# A helical minibinder against a YdhG-like domain-containing protein

Target, a YdhG-like domain-containing protein: MTAAEVDAYIQAQPEPQRSTLEHLRSQILAVIPEAEQCISYAMPGFRVNGRVVAGFASYNKHIGYYPHSGQVFRMMMEDLSGYEVSEKGGGVKFPIDHAVPDALIEKLIAVRMAQAFPAG

Starting binder: GLSIAERKEILATAERRMDALGELIVRMKASGKVSEKEIEKVIDDYMSAKDPKQATEDRIKELEAKLQ

In silico complex, binder last:
Amino acid sequence: MTAAEVDAYIQAQPEPQRSTLEHLRSQILAVIPEAEQCISYAMPGFRVNGRVVAGFASYNKHIGYYPHSGQVFRMMMEDLSGYEVSEKGGGVKFPIDHAVPDALIEKLIAVRMAQAFPAG
Amino acid sequence: GLSIAERKEILATAERRMDALGELIVRMKASGKVSEKEIEKVIDDYMSAKDPKQATEDRIKELEAKLQ
Repeated sequence: MTAAEVDAYIQAQPEPQRSTLEHLRSQILAVIPEAEQCISYAMPGFRVNGRVVAGFASYNKHIGYYPHSGQVFRMMMEDLSGYEVSEKGGGVKFPIDHAVPDALIEKLIAVRMAQAFPAG
Repeated sequence: GLSIAERKEILATAERRMDALGELIVRMKASGKVSEKEIEKVIDDYMSAKDPKQATEDRIKELEAKLQ
């Protein structure tokens, strides 16, 4: 049911955002196939063990990617040097018309997961 | 430390307030009174926070003032 809500969000977007977001969803789920898809803050989110660890929103000229923590990007500054991070560091802008590298998505999620679920 | 019941109540309250923030974002988009850039800034303010409960409370108050 929550996957249906995320699908409905994506299907409502214009091209090229729609195709790019379908791919982004697949990239995220390849890393965290166990994630519960949800709508959080009026945008798609991916919840693991009660915490949202990835999300995205469609905008006219970019896609917003949100790890749901302002501490993630400061641990990845070199990896994000080709992308615009938001003023307060809550989001990063991705192109509307092509996928970002799989390795970038993998690291974004890995850093967030380590921050959200620290090992003792 | 907090009791189990207190932690459950705090979690349920935080989830309810996060749902309220999502509803406010939908209203802002539908109103035509708030630009996409302003909505992005609101989301950025929340997404940059480390303590979502306190940040959510503060942002709900701020957003409701904007809709007056």

All structures and effects on binding described here were computed, and none has been tested by experiment.

## The binder's periphery and the patch around target Y41

In the first step, the T13E variant was set against the parent (the best design so far, here the starting binder), and its predicted binding was indistinguishable. Neither threonine nor glutamate at this position in binder helix 1 kept a steady contact with the target, so the added charge had no evident partner. The mutation was not kept.

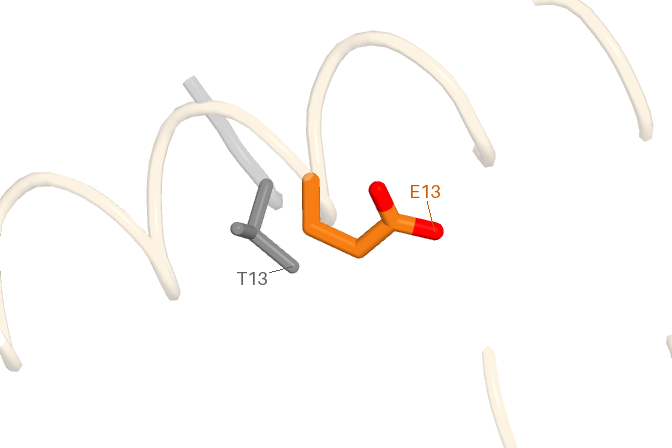
T13E, with the old side chain in gray and the new in orange; target residues, blue in close-ups, are too distant to appear here. Here and below, any dashes link polar atoms that lie close in one sampled model; a bond that most other predictions lack is treated as absent in the text.

Variant K66A behaved in the model as a binder equivalent to the parent. Near the end of helix 2, neither the lysine nor the much smaller alanine engaged the target in any lasting way. K66 stayed.

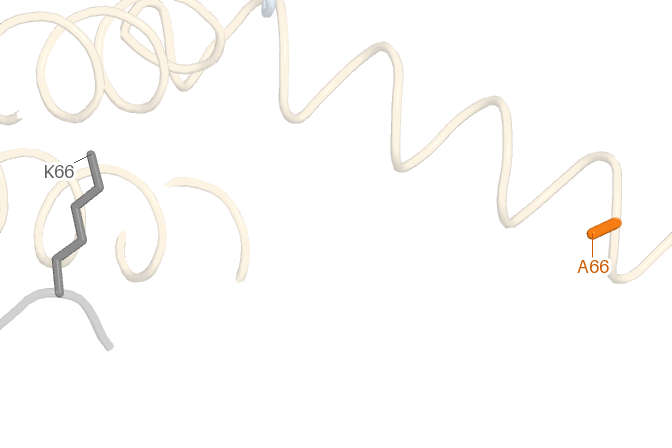
K66A, with the old binder superimposed on the new pose and no target residue near enough to draw.

For L21F, the prediction was a probable wash. Binder L21, in helix 1, rested against target Y41, and phenylalanine did the same. The aromatic ring found no additional partner, and leucine was retained.

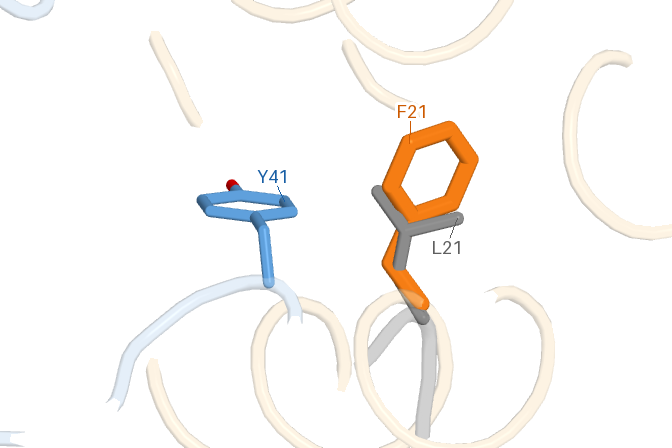
L21F beside target Y41.

The I25L variant was compared with the parent, and their computed binding could not be told apart. Binder I25, a turn farther along helix 1, touched target Y41 and A42, whereas leucine, which branches farther from the backbone, reached only Y41. The A42 contact apparently counted for little, and the parent stood.

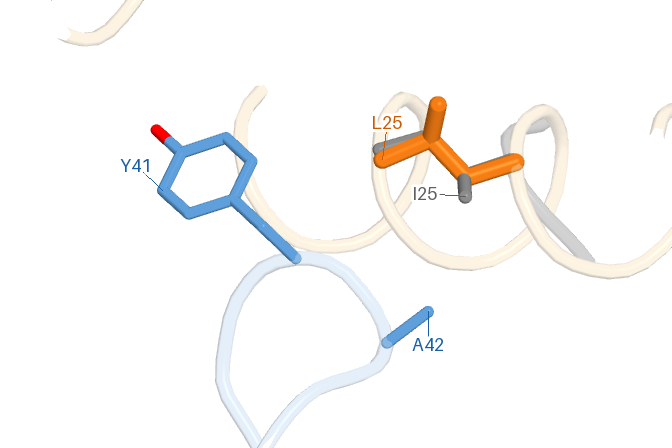
I25L with target Y41 and A42.

## The target's Y59 loop, Y41 and the Y66 surface

Variant E36H was modelled as a compromised binder and was dropped. Binder E36, in helix 2, had lain against target Y59 and N60 and hydrogen-bonded to the N60 backbone. The histidine variant could not be placed reliably on the target, so its contacts are unknown. A largely neutral ring may be a poor substitute for a flexible carboxylate beside this loop.

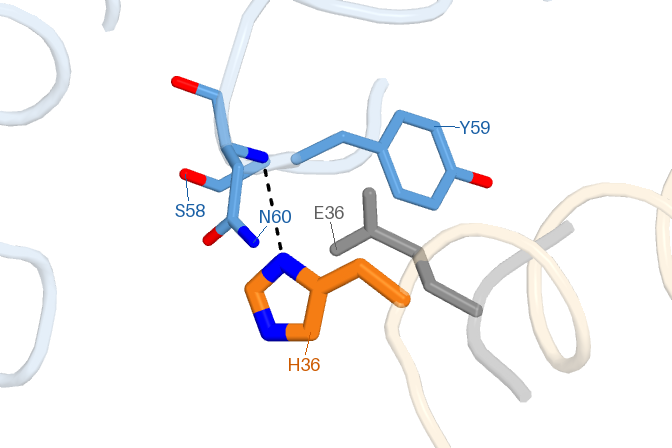
E36H with target S58, Y59 and N60.

M18Y came out of the calculation as a probable draw. Methionine and tyrosine at this helix 1 position both leaned on target Y41. As at binder position 21, offering that tyrosine an aromatic neighbor brought no evident benefit, and M18 remained.

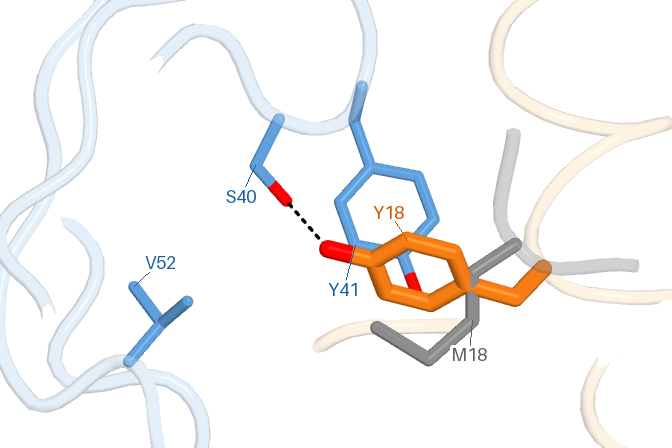
M18Y with target S40, Y41 and V52.

The E36M+M47L variant was set against the parent, and its predicted binding was inferior. Besides removing the glutamate at the target's Y59 loop, it altered a well-connected residue of helix 2. Binder M47 had nestled against target M43, Y66, H68 and G90, with a backbone-to-backbone hydrogen bond to G70. Branched leucine might fit there less easily than pliable methionine, but no trustworthy arrangement of the complex emerged, and the loss cannot be assigned to either mutation. Neither was kept.

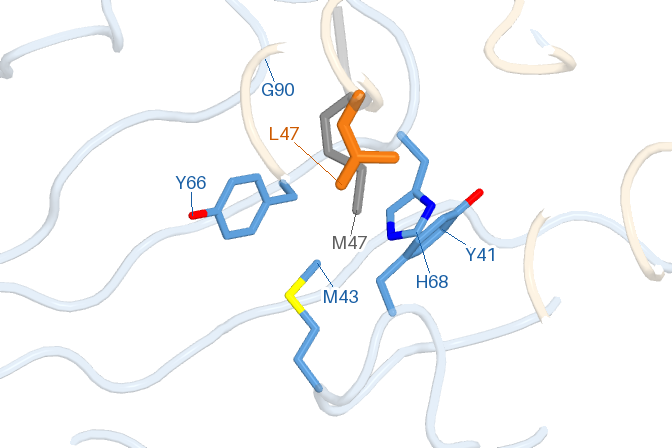
M47L with target Y41, M43, Y66, H68 and G90.

Variant V26A behaved as the parent's equal in predicted binding. Valine at this helix 1 position only grazed target A42, as did alanine, so there was little contact to lose. V26 stayed.

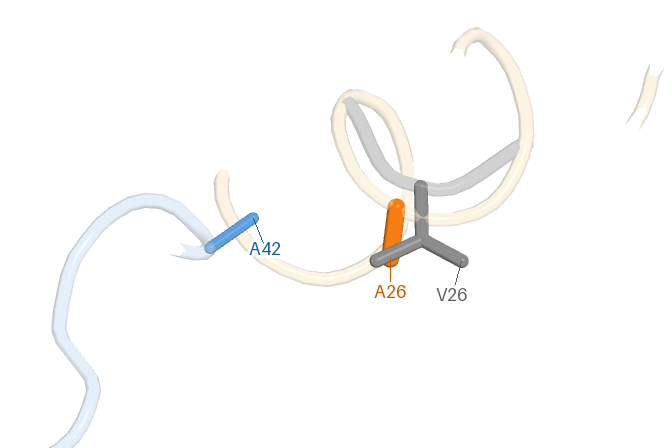
V26A beside target A42.

For I25L+Y46F, the model indicated a probable wash. Binder L25 again touched target Y41 but not A42. In helix 2, F46 preserved the packing of binder Y46 against target Y41 but, lacking the hydroxyl, gave up the hydrogen bond to it. That bond therefore seemed dispensable. The pair was not adopted.

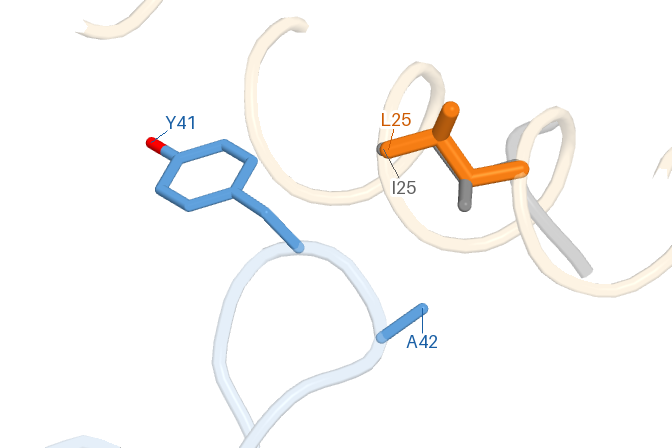
The I25L mutation of the pair, with target Y41 and A42.

When I43Y was weighed against the parent, its expected binding was much the same. Binder I43, in helix 2, sat on the target's strand residues M43 and Y66. Tyrosine kept both contacts, reached target Y41 and hydrogen-bonded to its backbone, while binder I25 lost touch with Y41. Gain and loss may have cancelled, and isoleucine was retained.

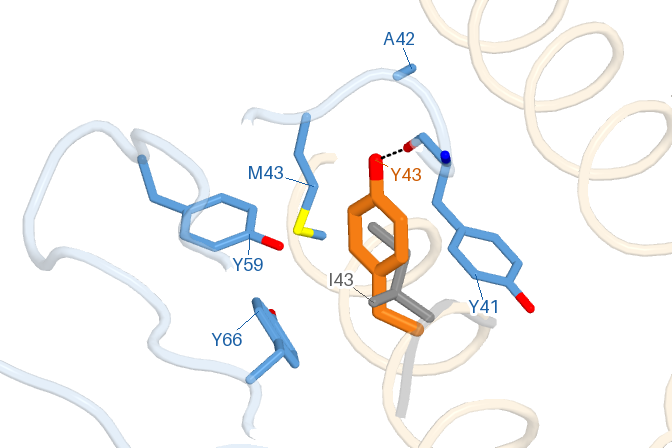
I43Y with target Y41, A42, M43, Y59 and Y66.

## Binder helix 2 and the target loops at H68 and K88

Variant P52V behaved in the model as a greatly improved binder and became the parent. Neither proline nor valine at this helix 2 position held a steady target contact, yet the binder shifted on the target. Binder M18, L21 and I25 left target Y41, which now took a hydrogen bond with binder D19 and packed against V26. Binder K50 gained a hydrogen bond to target H68.

The effect was presumably indirect. Proline restricts the backbone and lacks an amide hydrogen, so replacing it may have let helix 2 settle differently and present its neighbors more favorably.

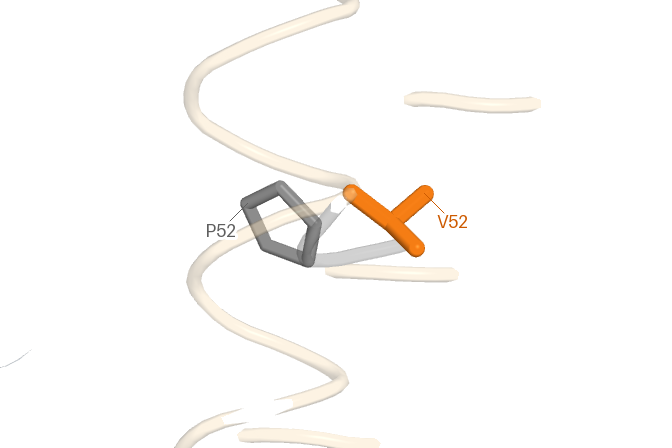
P52V, with the old binder superimposed on the new pose and no target residue within drawing range.

For E36M+D51N, the prediction was a probable impairment relative to the new parent. Binder M36 still touched target Y59 but lost the glutamate's packing and hydrogen bond with N60. Farther along helix 2, binder D51 had packed against and hydrogen-bonded to target S69, and had also bonded to the G70 backbone; neutral asparagine engaged only G70.

Elsewhere, binder D19 lost its bond to target Y41, and binder Q54 lost target R51 and R112, although binder K29 gained packing and a backbone hydrogen bond at target A42. A thinner polar network plausibly explains the result, but the share of each mutation is unknown. Both were discarded.

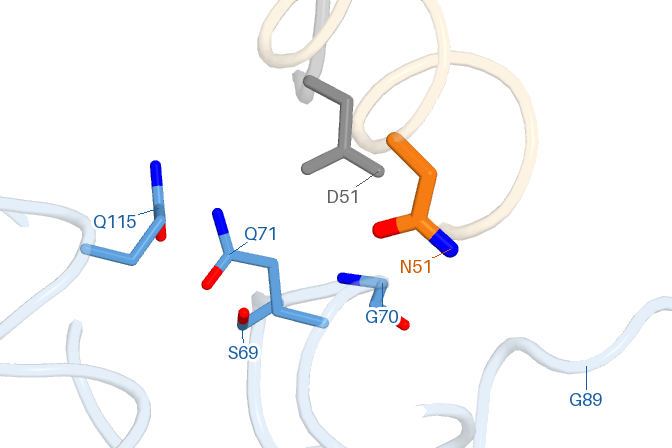
D51N with target S69, G70, Q71, G89 and Q115.

The I43W+D44V variant was set against the parent, and its computed binding was far inferior. Binder D44, in helix 2, had hydrogen-bonded to target S86 and to the backbone of E87, K88 and G90, the kind of loop in which a short carboxylate is well accommodated. Valine, with no polar side-chain atoms, merely rested against K88 and G89. Binder W43 kept the isoleucine's contacts with target M43 and Y66 and added H68.

Binder D45 also lost its salt bridge to target K88, and binder E40 its packing against target Y59 and H62. New contacts from binder K29 and M47 did not compensate. Loss of the aspartate is the likelier cause, since position 43 had tolerated tyrosine, but that was in the earlier pose and tryptophan is bulkier. The parent stood.

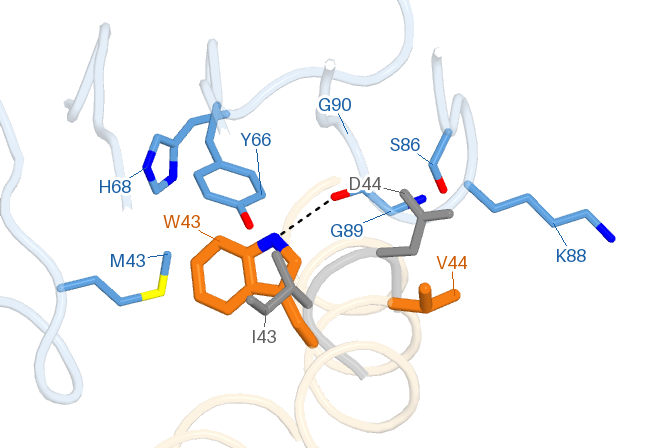
I43W+D44V with target M43, Y66, H68, S86, K88, G89 and G90.

## Side chains facing target Y41 and K88

Variant G22Y+Y46M was predicted to be a weaker binder and was set aside. Binder G22, in helix 1, had scarcely reached target Y41. The new tyrosine packed against it, as did the methionine replacing binder Y46. However, binder D19 and V26 lost their hold on Y41, and binder K50 its bond to target H68, despite gains for binder K29 and D51 at target A42 and Q71, respectively. Added bulk at 22 may have displaced useful contacts, or position 46 may prefer a ring.

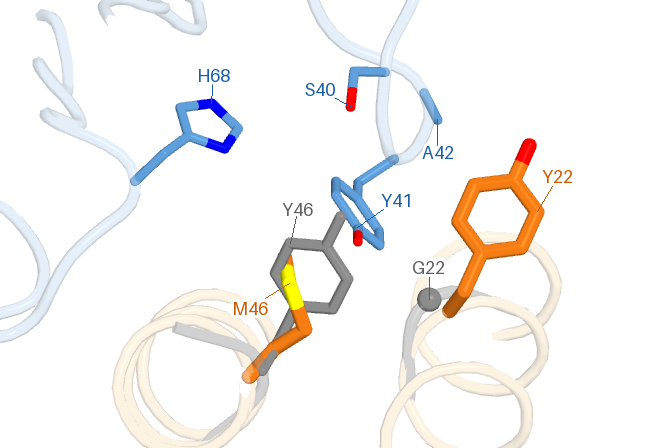
G22Y+Y46M with target S40, Y41, A42 and H68.

Y46F alone was, by prediction, a probable wash. In this parent, binder Y46 packed against target Y41 without a hydrogen bond, and phenylalanine reproduced that contact, while binder K29 picked up target M43. The hydroxyl again appeared unnecessary, and Y46 stayed.

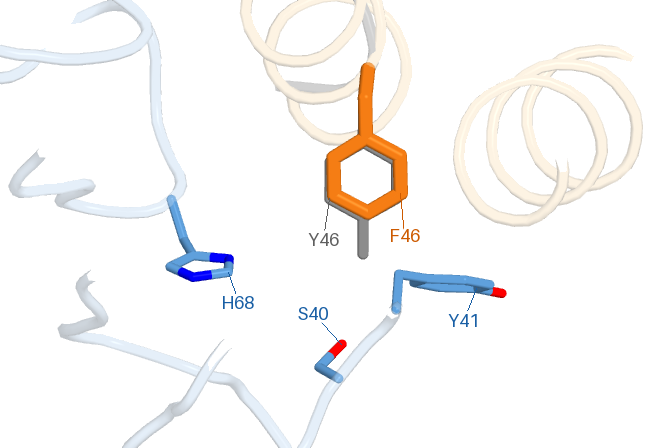
Y46F with target S40, Y41 and H68.

The S48Q+K53M variant was compared with the parent, and its predicted binding was superior, so both helix 2 mutations were carried forward. Binder S48 had only brushed target K88, whereas the longer glutamine lay against it. Position 53 had no persistent target contact as either lysine or methionine.

Binder E23 now met target Y41, and binder K29 packed against and hydrogen-bonded to target Y59. In exchange, binder E36 lost its bond to the target N60 backbone, and binder E40 its packing on target Y59 and its bond to H62. Better coverage of K88 is a plausible contribution, but an indirect effect of M53 cannot be excluded.

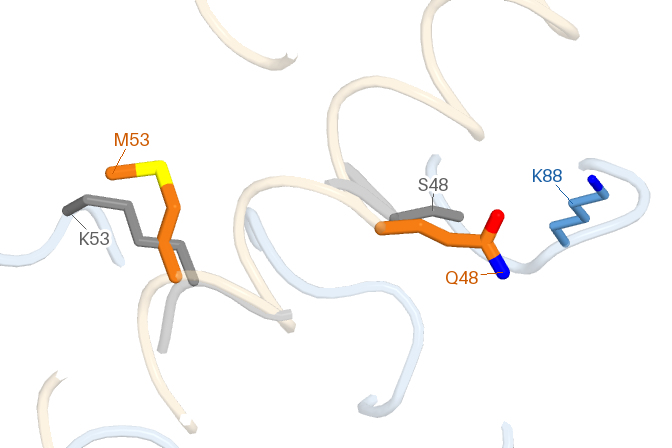
S48Q+K53M with target K88.

## The interface as a whole

The best design was P52V+S48Q+K53M, with a confidently modelled interface and predicted binding far better than that of the starting binder.

Its sequence: GLSIAERKEILATAERRMDALGELIVRMKASGKVSEKEIEKVIDDYMQAKDVMQATEDRIKELEAKLQ

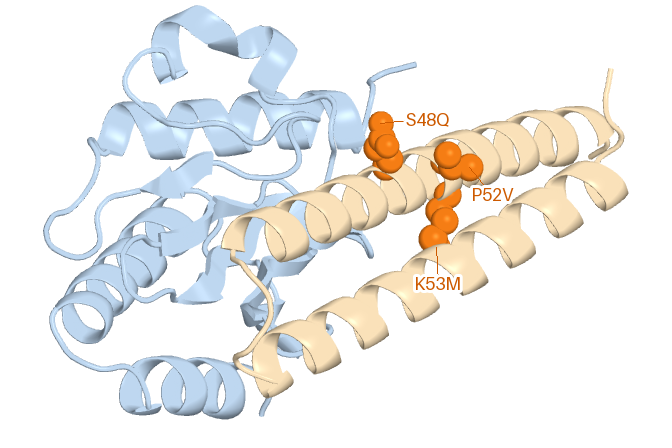
The final complex, with the target in pale blue, the binder in pale orange and side chains that differ from the start as orange spheres.

The predictions favored a helix 2 that met the target's loops with polar groups. Binder D44 bonded into the target's S86–G90 segment, while D45 and Q48 attended its K88. Binder K50 and D51 bonded to the target's H68–G70 loop, and Q54, E57 and D58 met target R51, the two acids through salt bridges. Glutamate was favored at binder position 36: every variant lacking it fared worse, although its partner eventually changed to target H62.

The favored packing placed hydrophobic binder residues I43 and M47 on target Y66, and an aromatic ring at 46, hydroxyl optional, on target Y41. Helix 1 supported this with D19, E23 and V26 at that same tyrosine and K29 at target Y59. Away from direct contact, valine was strongly preferred to proline at binder position 52.

The models gave no reward for larger aromatics around target Y41 or Y66. They argued against replacing binder E36 and, on the less certain evidence of paired mutations, against giving up D44, M47 or D51 or crowding position 22.